# Editing a nanobody against a HigA antidote protein

The target is a bacterial addiction module antidote protein of the HigA family.

Target sequence: MSVDRRPLERRPTPPGRFIQNDILEEHGLTQDQLAQRLRVSRLTINELVNGKRALTAAMALRLSQLTGQSIEYWLNLQQAVDIWDARSASGGEAVKEIEPLTTSSS

Starting nanobody, numbered sequentially along the chain: EVQLVESGGGLVQPGGSLRLSCTASGMSSPLYYMGWYRQAPGNQRELAATIDGASDTEYADSVKGRFTISRDKNTVYLQMNSLKPEDTAVYYCHLGLYGLGGEQIDYWGQGTQVTVSS

The two are predicted to dock like this:
């Protein structure tokens, strides 16, 4: 077995895809049924599944209760996507122009 | 920490079938994908199939309709049907793990020989 390291070149799988495959498809639920179980609107589930809405801590708590995965499990999925998107956004070049803070020895 | 245990492979006649498996352990998160790359003598290593942690799949055009990748938890399977001599290669189990520092960590198995000949 060998190990290589390289810059990330592929967007991490977003949490909505995990909801689609591991909850909806695995358990035979519709988006409306999941919304009812989580006590949220159907629109919230639709946007989450389709990547139009970020997974919040409040949603992570609801999903944790439903699935048994930790709150951190769900939030870490969203964080990976957020970091990727921030690095890939048009503002990424502007961020490189920010000068790091320096500390002078006294 | 991440370990890959490969099995399967061998010699088969054209038109035959083989099934490869690869079991992964030690991943720090579900943000990874697995699959097989293959390398024939004199060629570059090329993707054959991948499946991610949400079970989304991708196939090289050369194997679509003949190969099927599937996942049962941390074990992935490659069902290879209608094998052709052109499929002869070393098949490497691959795991790509997403790191929070903006890197991808690639883990490669030792490789499994698949030979298709009459």
């Amino acid at each position: 077995m060998s190990v290589d390291r390289r810059p990330l070149e592929r967007r991490p799988t977003p949490p909505g895809r995990f909801i689609q495959n591991d909850i909806l498809e695995e358990h035979g639920l519709t988006q409306d049924q999941l919304a009812q179980r989580l006590r949220v609107s159907r629109l919230t589930i639709n946007e989450l599944v389709n990547g139009k809405r970020a997974l919040t801590a409040a949603m992570a708590l609801r999903l944790s209760q439903l699935t048994g995965q930790s709150i951190e499990y769900w939030l870490n999925l969203q964080q990976a996507v957020d970091i990727w998107d921030a690095r890939s956004a048009s503002g990424g070049e502007a961020v490189k122009e920010i000068e790091p803070l320096t500390t002078s020895s006294s | 920490e991440v370990q890959l245990v490969e099995s399967g492979g061998g010699l088969v006649q054209p038109g035959g079938s083989l099934r490869l498996s690869c079991t992964a352990s030690g991943m720090s998160s579900p943000l990874y994908y697995m699959g097989w790359y293959r390398q024939a003598p004199g060629n570059q290593r090329e993707l054959a199939a991948t499946i991610d942690g949400a079970s989304d799949t991708e196939y090289a055009d050369s194997v679509k309709g003949r190969f099927t990748i599937s996942r049962d938890k941390n074990t992935v399977y490659l069902q290879m049907n209608s094998l052709k001599p052109e499929d002869t290669a070393v098949y490497y189990c691959h795991l790509g793990l997403y790191g929070l520092g903006g890197e991808q960590i690639d883990y490669w198995g030792q490789g499994t020989q698949v030979t298709v000949s009459s």

All structures and outcomes here come from a prediction model, and real binding may differ.

## Mutant 1: p.Leu100Tyr and p.Asp106Tyr

Problem: In the binder's CDR3, Leu100 grazes target Gln79 and Ile83, while Asp106 pairs backbones with target Asp4 and forms a salt bridge with Arg6. Are tyrosines at both positions expected to improve, impair or maintain binding?

Solution: They are predicted to impair it severely. The model cannot place this mutant reliably, so neither edit can be singled out. The starting sequence remains the working design, which changes only when a mutant beats it.

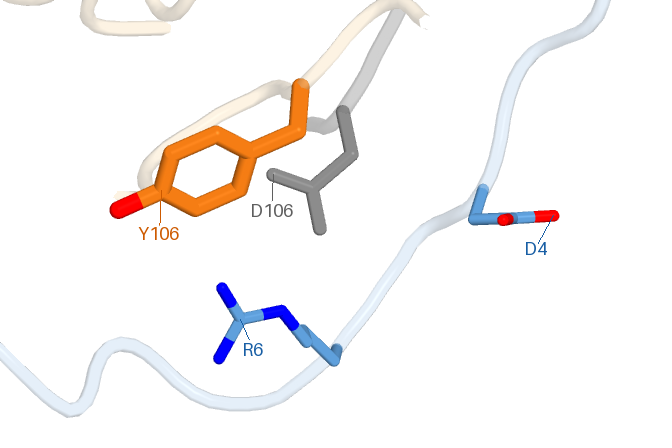
The p.Asp106Tyr edit, overlaid on the earlier pose near target Asp4 and Arg6, with the old side chain gray, the new one orange and target residues blue. In every panel, a dashed line is a polar contact in that particular model; the description keeps to bonds found in a majority of the models.

## Mutant 2: p.Leu31Glu, p.Gly53Asp and p.Ser55Asp

Problem: Leu31 in CDR1 rests against target Phe18 and Leu77. In CDR2, Gly53 brushes target Phe18 and Asp22, and Ser55 brushes Asn21. Is this acidic mutant an improvement?

Solution: No, it is predicted to be a large step backward, with no dependable complex. Placing charges beside a hydrophobic patch is probably costly.

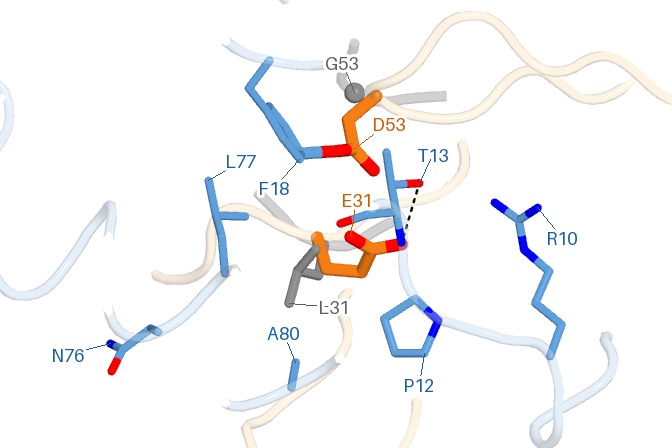
The p.Leu31Glu and p.Gly53Asp edits, with target residues including Phe18 and Leu77.

## Mutant 3: p.Leu97Met and p.Asp106Ala

Problem: In CDR3, Leu97 has no consistent target contact, while Asp106 holds target Asp4 by the backbone and Arg6 by charge. How do these edits affect complex formation?

Solution: Complex formation is predicted to be favoured, and both edits enter the working design. Ala106 keeps the backbone bond and gives up the salt bridge, which appears dispensable. Met97 makes no lasting contact either, so the contacts leave the gain unexplained.

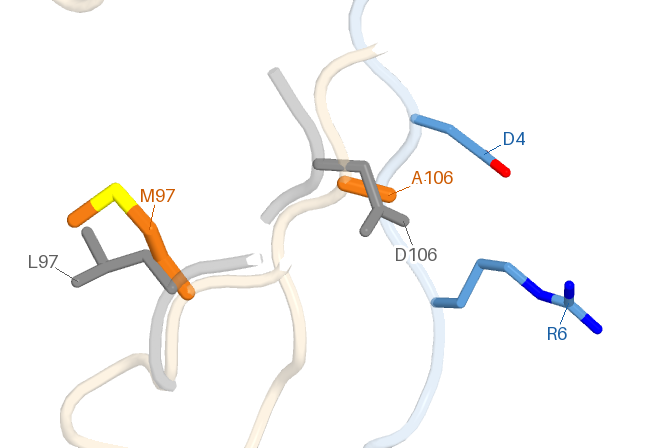
The p.Asp106Ala and p.Leu97Met edits, with target Asp4 and Arg6.

## Mutant 4: p.Tyr33Leu

Problem: Tyr33 in CDR1 lies against target Arg10. Is leucine expected to improve, impair or maintain binding?

Solution: It is predicted to impair binding severely, leaving no credible pose. An aromatic ring offers arginine a flat face to stack on, which leucine probably cannot replace.

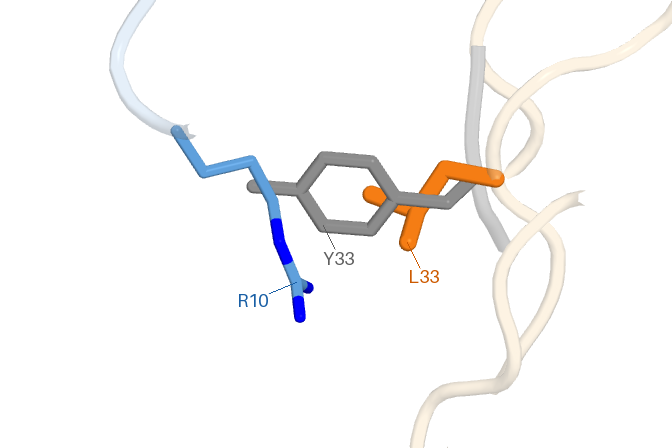
The p.Tyr33Leu edit beside target Arg10.

## Mutant 5: p.Tyr98Arg and p.Leu100Thr

Problem: Tyr98 in CDR3 nestles against target Leu8 and Pro12 and hydrogen-bonds to the Arg10 backbone. Leu100 has no stable contact. Does this mutant beat the working design?

Solution: No, it is predicted to be far worse, and its placement is uncertain. The stronger suspect is p.Tyr98Arg, which removes a well-connected ring and adds positive charge near an arginine-rich stretch of the target.

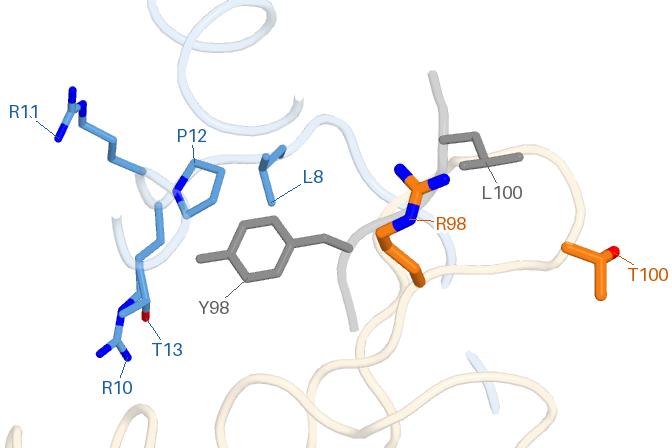
The p.Tyr98Arg and p.Leu100Thr edits, overlaid on the earlier pose near target Leu8, Arg10 and Pro12.

## Mutant 6: p.Tyr33Trp and p.Ala106Pro

Problem: Tyr33 leans on target Arg10, and Ala106 pairs backbones with target Asp4. What do tryptophan and proline do to complex formation?

Solution: Complex formation is predicted to be disfavoured. Trp33 still meets Arg10, but Pro106 loses the backbone bond, and binder Leu4 and Tyr107 release target Met1. Proline has no amide hydrogen to donate, which plausibly loosens the pairing.

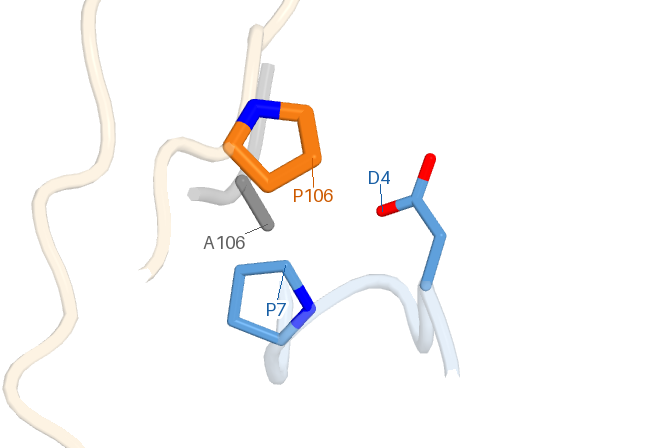
The p.Ala106Pro edit near target Asp4 and Pro7.

## Mutant 7: p.Met97Leu, p.Gln104Val and p.Ala106Asp

Problem: In CDR3, Met97 has no regular contact, Gln104 pairs backbones with target Arg6 and touches Leu8, and Ala106 bonds to target Asp4. Are two reversions plus a valine expected to improve, impair or maintain binding?

Solution: They are predicted to impair it greatly. Val104 keeps the backbone bond and Asp106 regains the salt bridge, but binder Leu31 leaves target Phe18 and Leu77, and binder Tyr33 comes off Arg10. Those losses in CDR1 may outweigh the local gains.

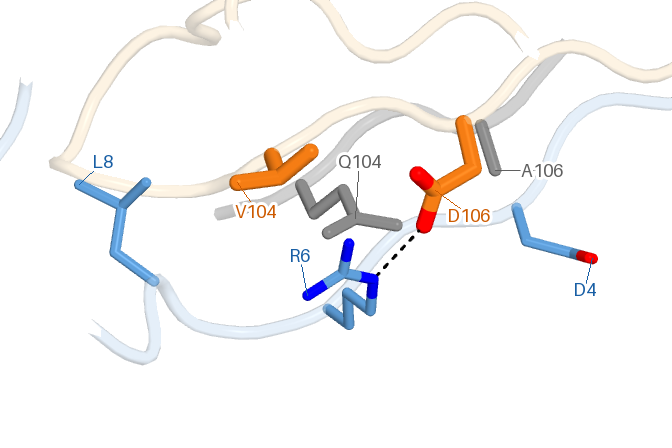
The p.Gln104Val and p.Ala106Asp edits near target Asp4, Arg6 and Leu8, with the old binder overlaid on the new pose.

## Mutant 8: p.Thr50Tyr, p.Gly102His and p.Tyr107Phe

Problem: Thr50 in CDR2 hydrogen-bonds to target Arg10. In CDR3, Gly102 skims target Leu8, Ile83 and Arg87, and Tyr107 covers Met1 and Val3. Is this mutant an improvement?

Solution: No, a large setback is predicted, with no convincing pose. Rings replacing the small residues at 50 and 102 may simply lack room.

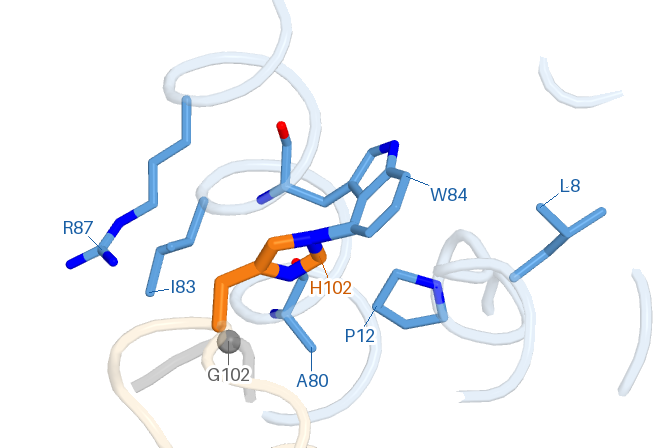
The p.Gly102His edit, with target residues including Leu8, Ile83 and Arg87.

## Mutant 9: p.Gly53Ser, p.Ala54Val and p.Tyr107Ala

Problem: In CDR2, Gly53 grazes target Phe18, and Ala54 sits against Arg17 and Phe18. Tyr107 covers target Met1 and Val3. How does complex formation respond to these edits?

Solution: It is predicted to be favoured, and all three join the working design. Val54 reaches target Thr13 and Asn21 as well as Arg17 and Phe18, while Ser53 and Ala107 make only glancing contact. Fuller packing by valine is a plausible, though not isolated, cause.

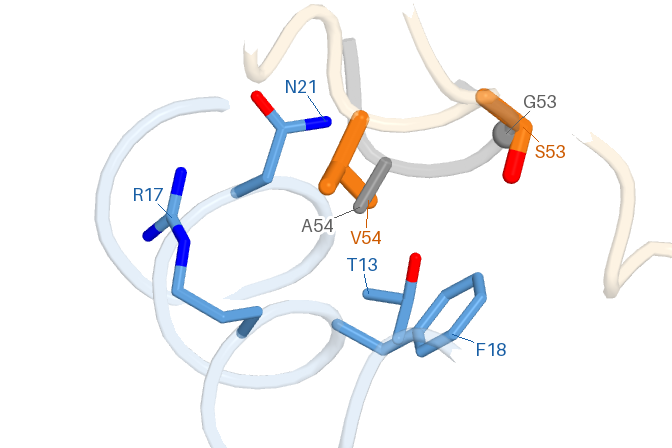
The p.Ala54Val and p.Gly53Ser edits, with target Thr13, Arg17, Phe18 and Asn21.

## Mutant 10: p.Tyr33Phe, p.Asp52Trp and p.Tyr98Asn

Problem: Tyr33 lies against target Arg10. Asp52 in CDR2 forms a salt bridge with that arginine and a hydrogen bond with target Thr13. Tyr98 contacts target Leu8, Pro12, Trp84 and the Arg10 backbone. Are these edits expected to improve, impair or maintain binding?

Solution: They are predicted to impair it severely, and no trustworthy pose emerges. Each alters a partner of target Arg10, so together they probably dismantle the grip on it.

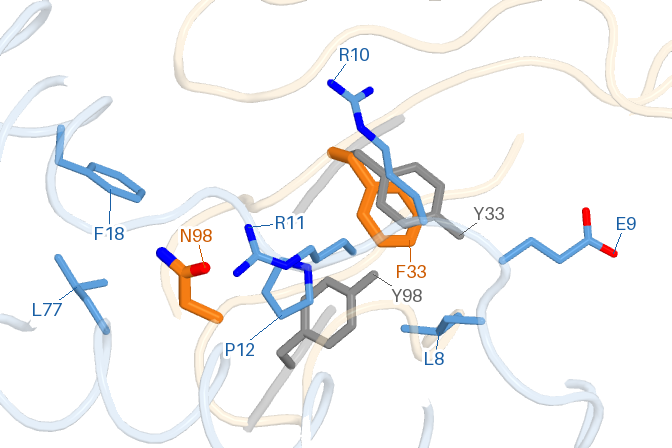
The p.Tyr98Asn and p.Tyr33Phe edits, overlaid on the earlier pose near target Leu8, Arg10 and Pro12.

## Mutant 11: p.Val54Ser, p.Met97Trp and p.Ala106Trp

Problem: Val54 fits against target Thr13, Arg17, Phe18 and Asn21. Met97 brushes target Leu8, and Ala106 pairs backbones with Asp4. Does this mutant beat the working design?

Solution: No, it is a predicted step backward. Ser54 contacts only target Arg17, Trp97 finds no steady partner, and Trp106 adds packing on target Arg6. The binder shifts and its Leu31 leaves target Phe18 and Leu77, so lost hydrophobic packing may be the cost.

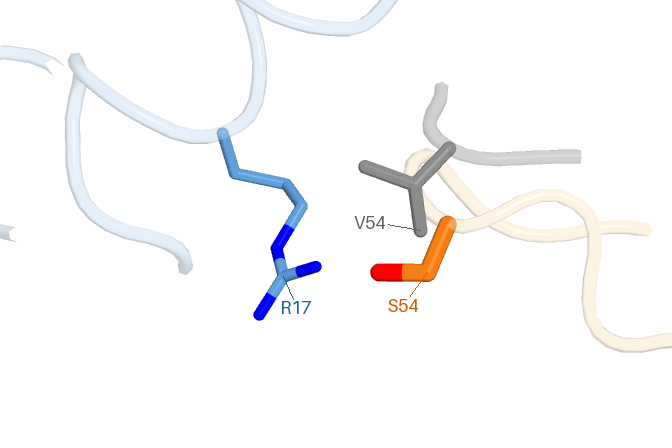
The p.Val54Ser edit beside target Arg17, with the old binder overlaid on the new pose.

## Mutant 12: p.Ser53Ile

Problem: Ser53 only just reaches target Phe18. What does isoleucine do to complex formation?

Solution: It is predicted to leave complex formation about the same, so Ser53 stays. Ile53 does pack against Phe18, but extra contact here seems to add little.

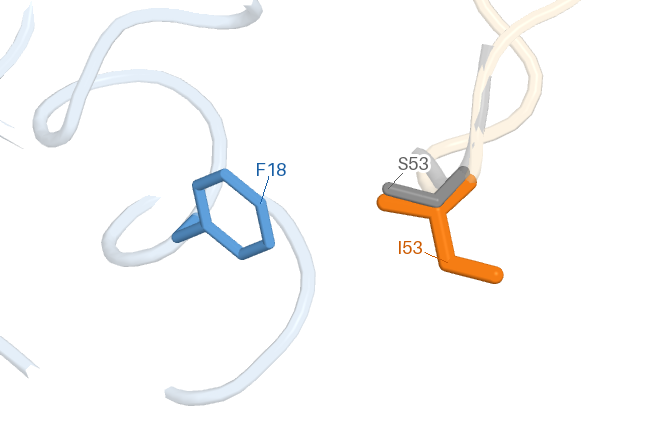
The p.Ser53Ile edit beside target Phe18.

## Mutant 13: p.Leu31Gln, p.Asp56Glu and p.Gly96Tyr

Problem: Leu31 touches target Thr13, Phe18 and Leu77. Asp56 in CDR2 bonds through its backbone to target Arg10 and forms a salt bridge with Arg17. Gly96 in CDR3 skims target Leu8. Are these edits expected to improve, impair or maintain binding?

Solution: They are predicted to impair it. Gln31 adds hydrogen bonds to the target backbone, Glu56 keeps the salt bridge, and Tyr96 meets target Glu9. However, the pose moves and binder Asp52 loses contacts with target Arg10 and Thr13, which may matter more.

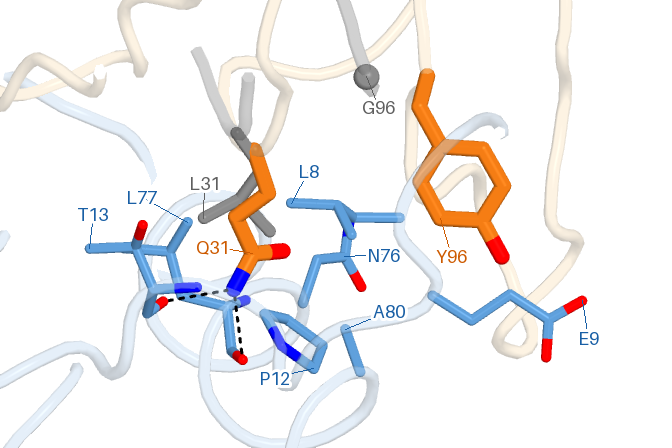
The p.Leu31Gln and p.Gly96Tyr edits, with target residues including Glu9, Thr13 and Leu77.

## Mutant 14: p.Tyr98Val

Problem: Tyr98 packs against target Leu8, Pro12 and Trp84 and bonds to the Arg10 backbone. Is valine an improvement?

Solution: No, it is predicted to be worse. Val98 trades all of these for contact with target Ala80. Tyrosine's long ring and hydroxyl apparently span this site in a way that a short side chain cannot.

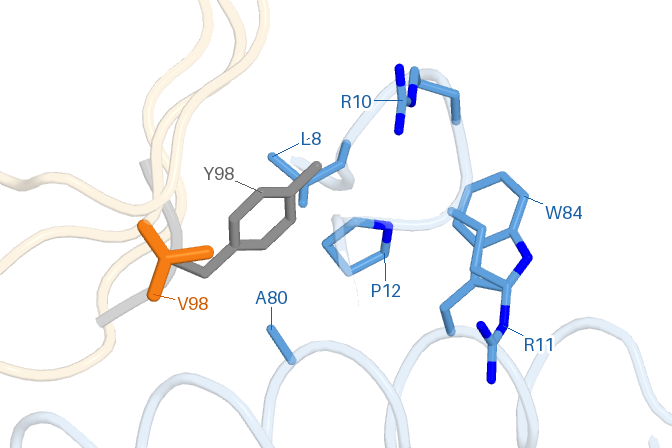
The p.Tyr98Val edit, with target residues including Leu8, Pro12, Ala80 and Trp84.

## Mutant 15: p.Ile51Lys and p.Asp56Gly

Problem: In CDR2, Ile51 grazes target Arg10, while Asp56 engages both Arg10 and Arg17. How do lysine and glycine affect complex formation?

Solution: Complex formation is predicted to be strongly disfavoured, with no reliable pose. Both edits make the loop more positive beside target arginines, and lysine may also disturb the fold, since position 51 usually points inward.

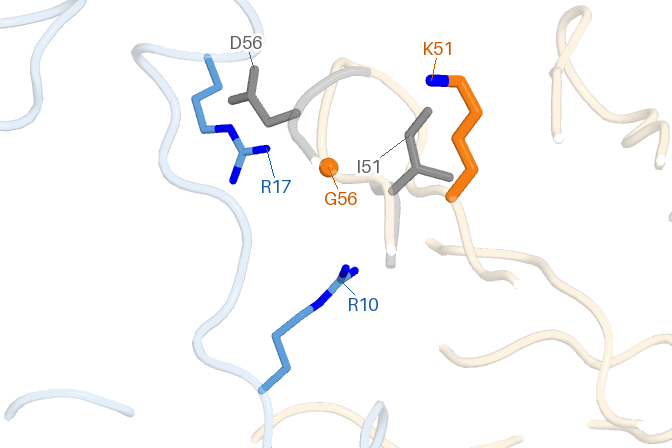
The p.Asp56Gly and p.Ile51Lys edits near target Arg10 and Arg17.

## Mutant 16: p.Ala107Tyr

Problem: Ala107 in CDR3 lightly touches target Met1, Ser2 and Val3. Is restoring tyrosine expected to improve, impair or maintain binding?

Solution: It is predicted to improve binding, and the working design takes it up. Tyr107 packs against target Val3, and binder Ile105 settles on target Arg5, probably steadying the target's N-terminal strand. This also suggests that mutant 9 owed its gain to the CDR2 edits.

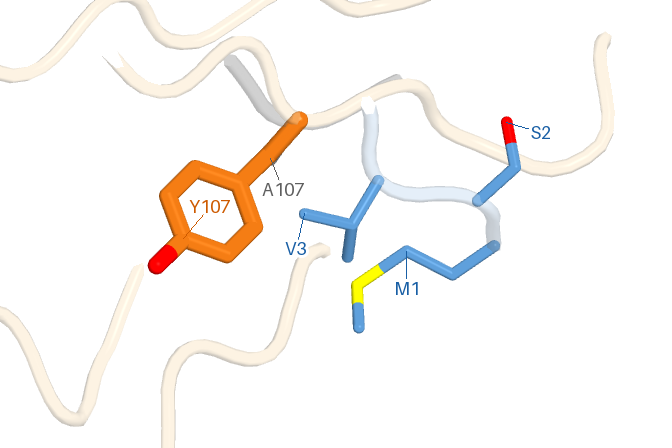
The p.Ala107Tyr edit beside target Met1, Ser2 and Val3.

## Mutant 17: p.Gly99Leu, p.Gln104Leu and p.Ala106Asn

Problem: In CDR3, Gly99 has no lasting contact. Gln104 hydrogen-bonds to the target Leu8 backbone and touches Leu8 and Trp84, and Ala106 pairs with target Asp4. Is this mutant an improvement?

Solution: No, it is predicted to be much worse. Leu99 grazes target Arg5 and Asn106 adds a bond to Asp4, but Leu104 retains only the packing on Leu8. Losing glutamine's polar tip or glycine's flexibility could be responsible.

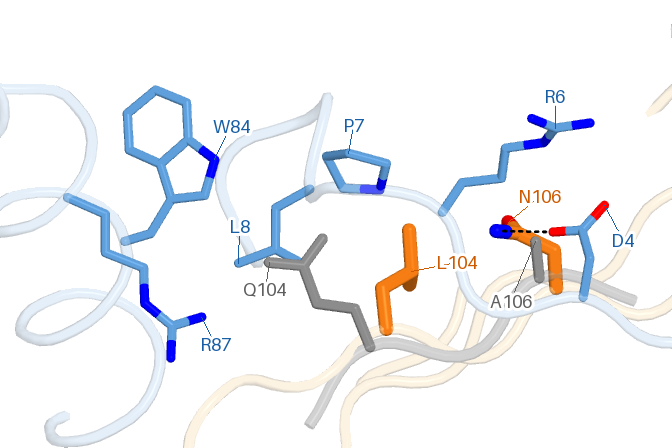
The p.Gln104Leu and p.Ala106Asn edits, with target residues including Asp4, Leu8 and Trp84.

## Mutant 18: p.Gly101Leu

Problem: Gly101 in CDR3 hydrogen-bonds through its backbone to target Gln79. What does leucine do to complex formation?

Solution: Complex formation is predicted to be strongly disfavoured. The bond disappears, and Leu101 merely brushes target Arg87. The loop probably needs glycine's small size or backbone freedom to approach this helix.

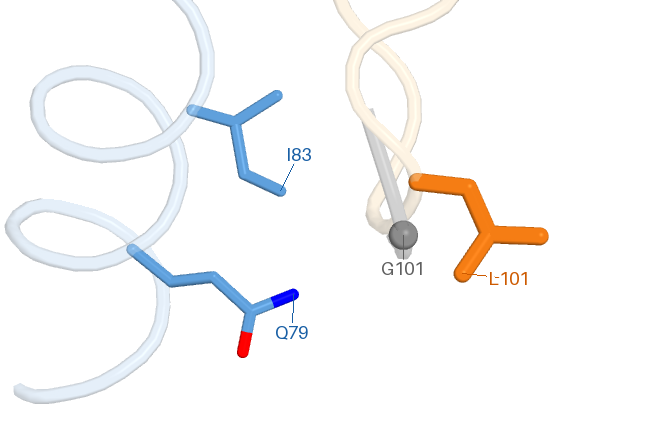
The p.Gly101Leu edit near target Gln79 and Ile83.

## Mutant 19: p.Leu31Ile, p.Thr57Ile and p.His94Asn

Problem: Leu31 rests on target Phe18 and Leu77. Thr57 in CDR2 skims target Arg10, and His94 at the base of CDR3 skims Leu8. Are these edits expected to improve, impair or maintain binding?

Solution: They are predicted to impair it greatly. Ile31 hardly reaches Phe18, Ile57 and Asn94 have no steady partners, and the binder shifts, its Tyr33 leaving target Arg10. Leucine's shape may matter, although the edits cannot be separated.

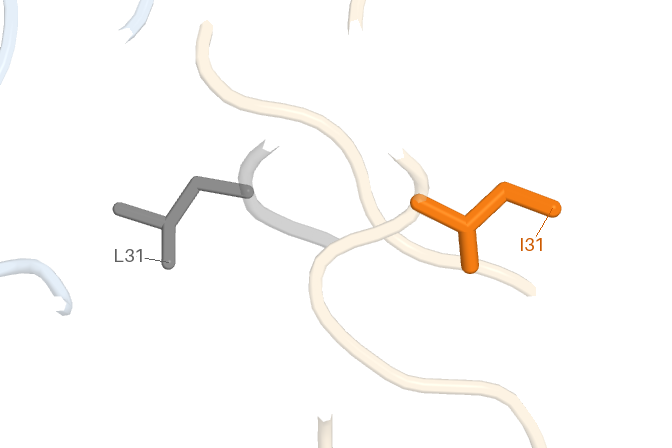
The p.Leu31Ile edit, with the old binder overlaid on the new pose and no target residue close enough to draw.

## The final design

The best design is mutant 16, which differs from the start by p.Gly53Ser, p.Ala54Val, p.Leu97Met and p.Asp106Ala. It is predicted to bind far better than the starting nanobody, with a confidently modelled interface.

Final sequence: EVQLVESGGGLVQPGGSLRLSCTASGMSSPLYYMGWYRQAPGNQRELAATIDSVSDTEYADSVKGRFTISRDKNTVYLQMNSLKPEDTAVYYCHLGMYGLGGEQIAYWGQGTQVTVSS

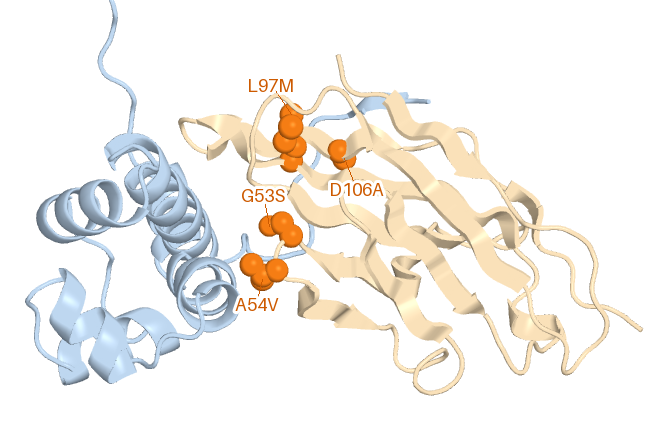
The final complex, with the target pale blue, the binder pale orange and side chains that differ from the start as orange spheres.

## What this target wants from a binder

The predictions favour a binder that follows the target's extended N-terminus. Binder Ala106 and Trp108 pair backbones with target Asp4 and Ser2, Tyr107 covers Val3, and Glu103 complements Arg5. Position 106 seems best small and able to donate a backbone hydrogen bond.

Around target Arg10 and Arg17, the predictions favour an aromatic ring at binder position 33, polar Thr50, and acidic Asp52 and Asp56. Binder Tyr98 and Gln104 combine packing on target Leu8 and Trp84 with hydrogen bonds to the target backbone. Near target Phe18, modest hydrophobic side chains suit best, namely binder Leu31 and Val54.

The clearest edits to avoid, each tested alone, are leucine at binder positions 33 or 101 and valine at 98. Combined edits also caution against acids near target Phe18, added positive charge near its arginines, bulk at binder position 102 and proline at 106. New contacts seldom seem to repay a weakened hold on target Arg10 or Phe18.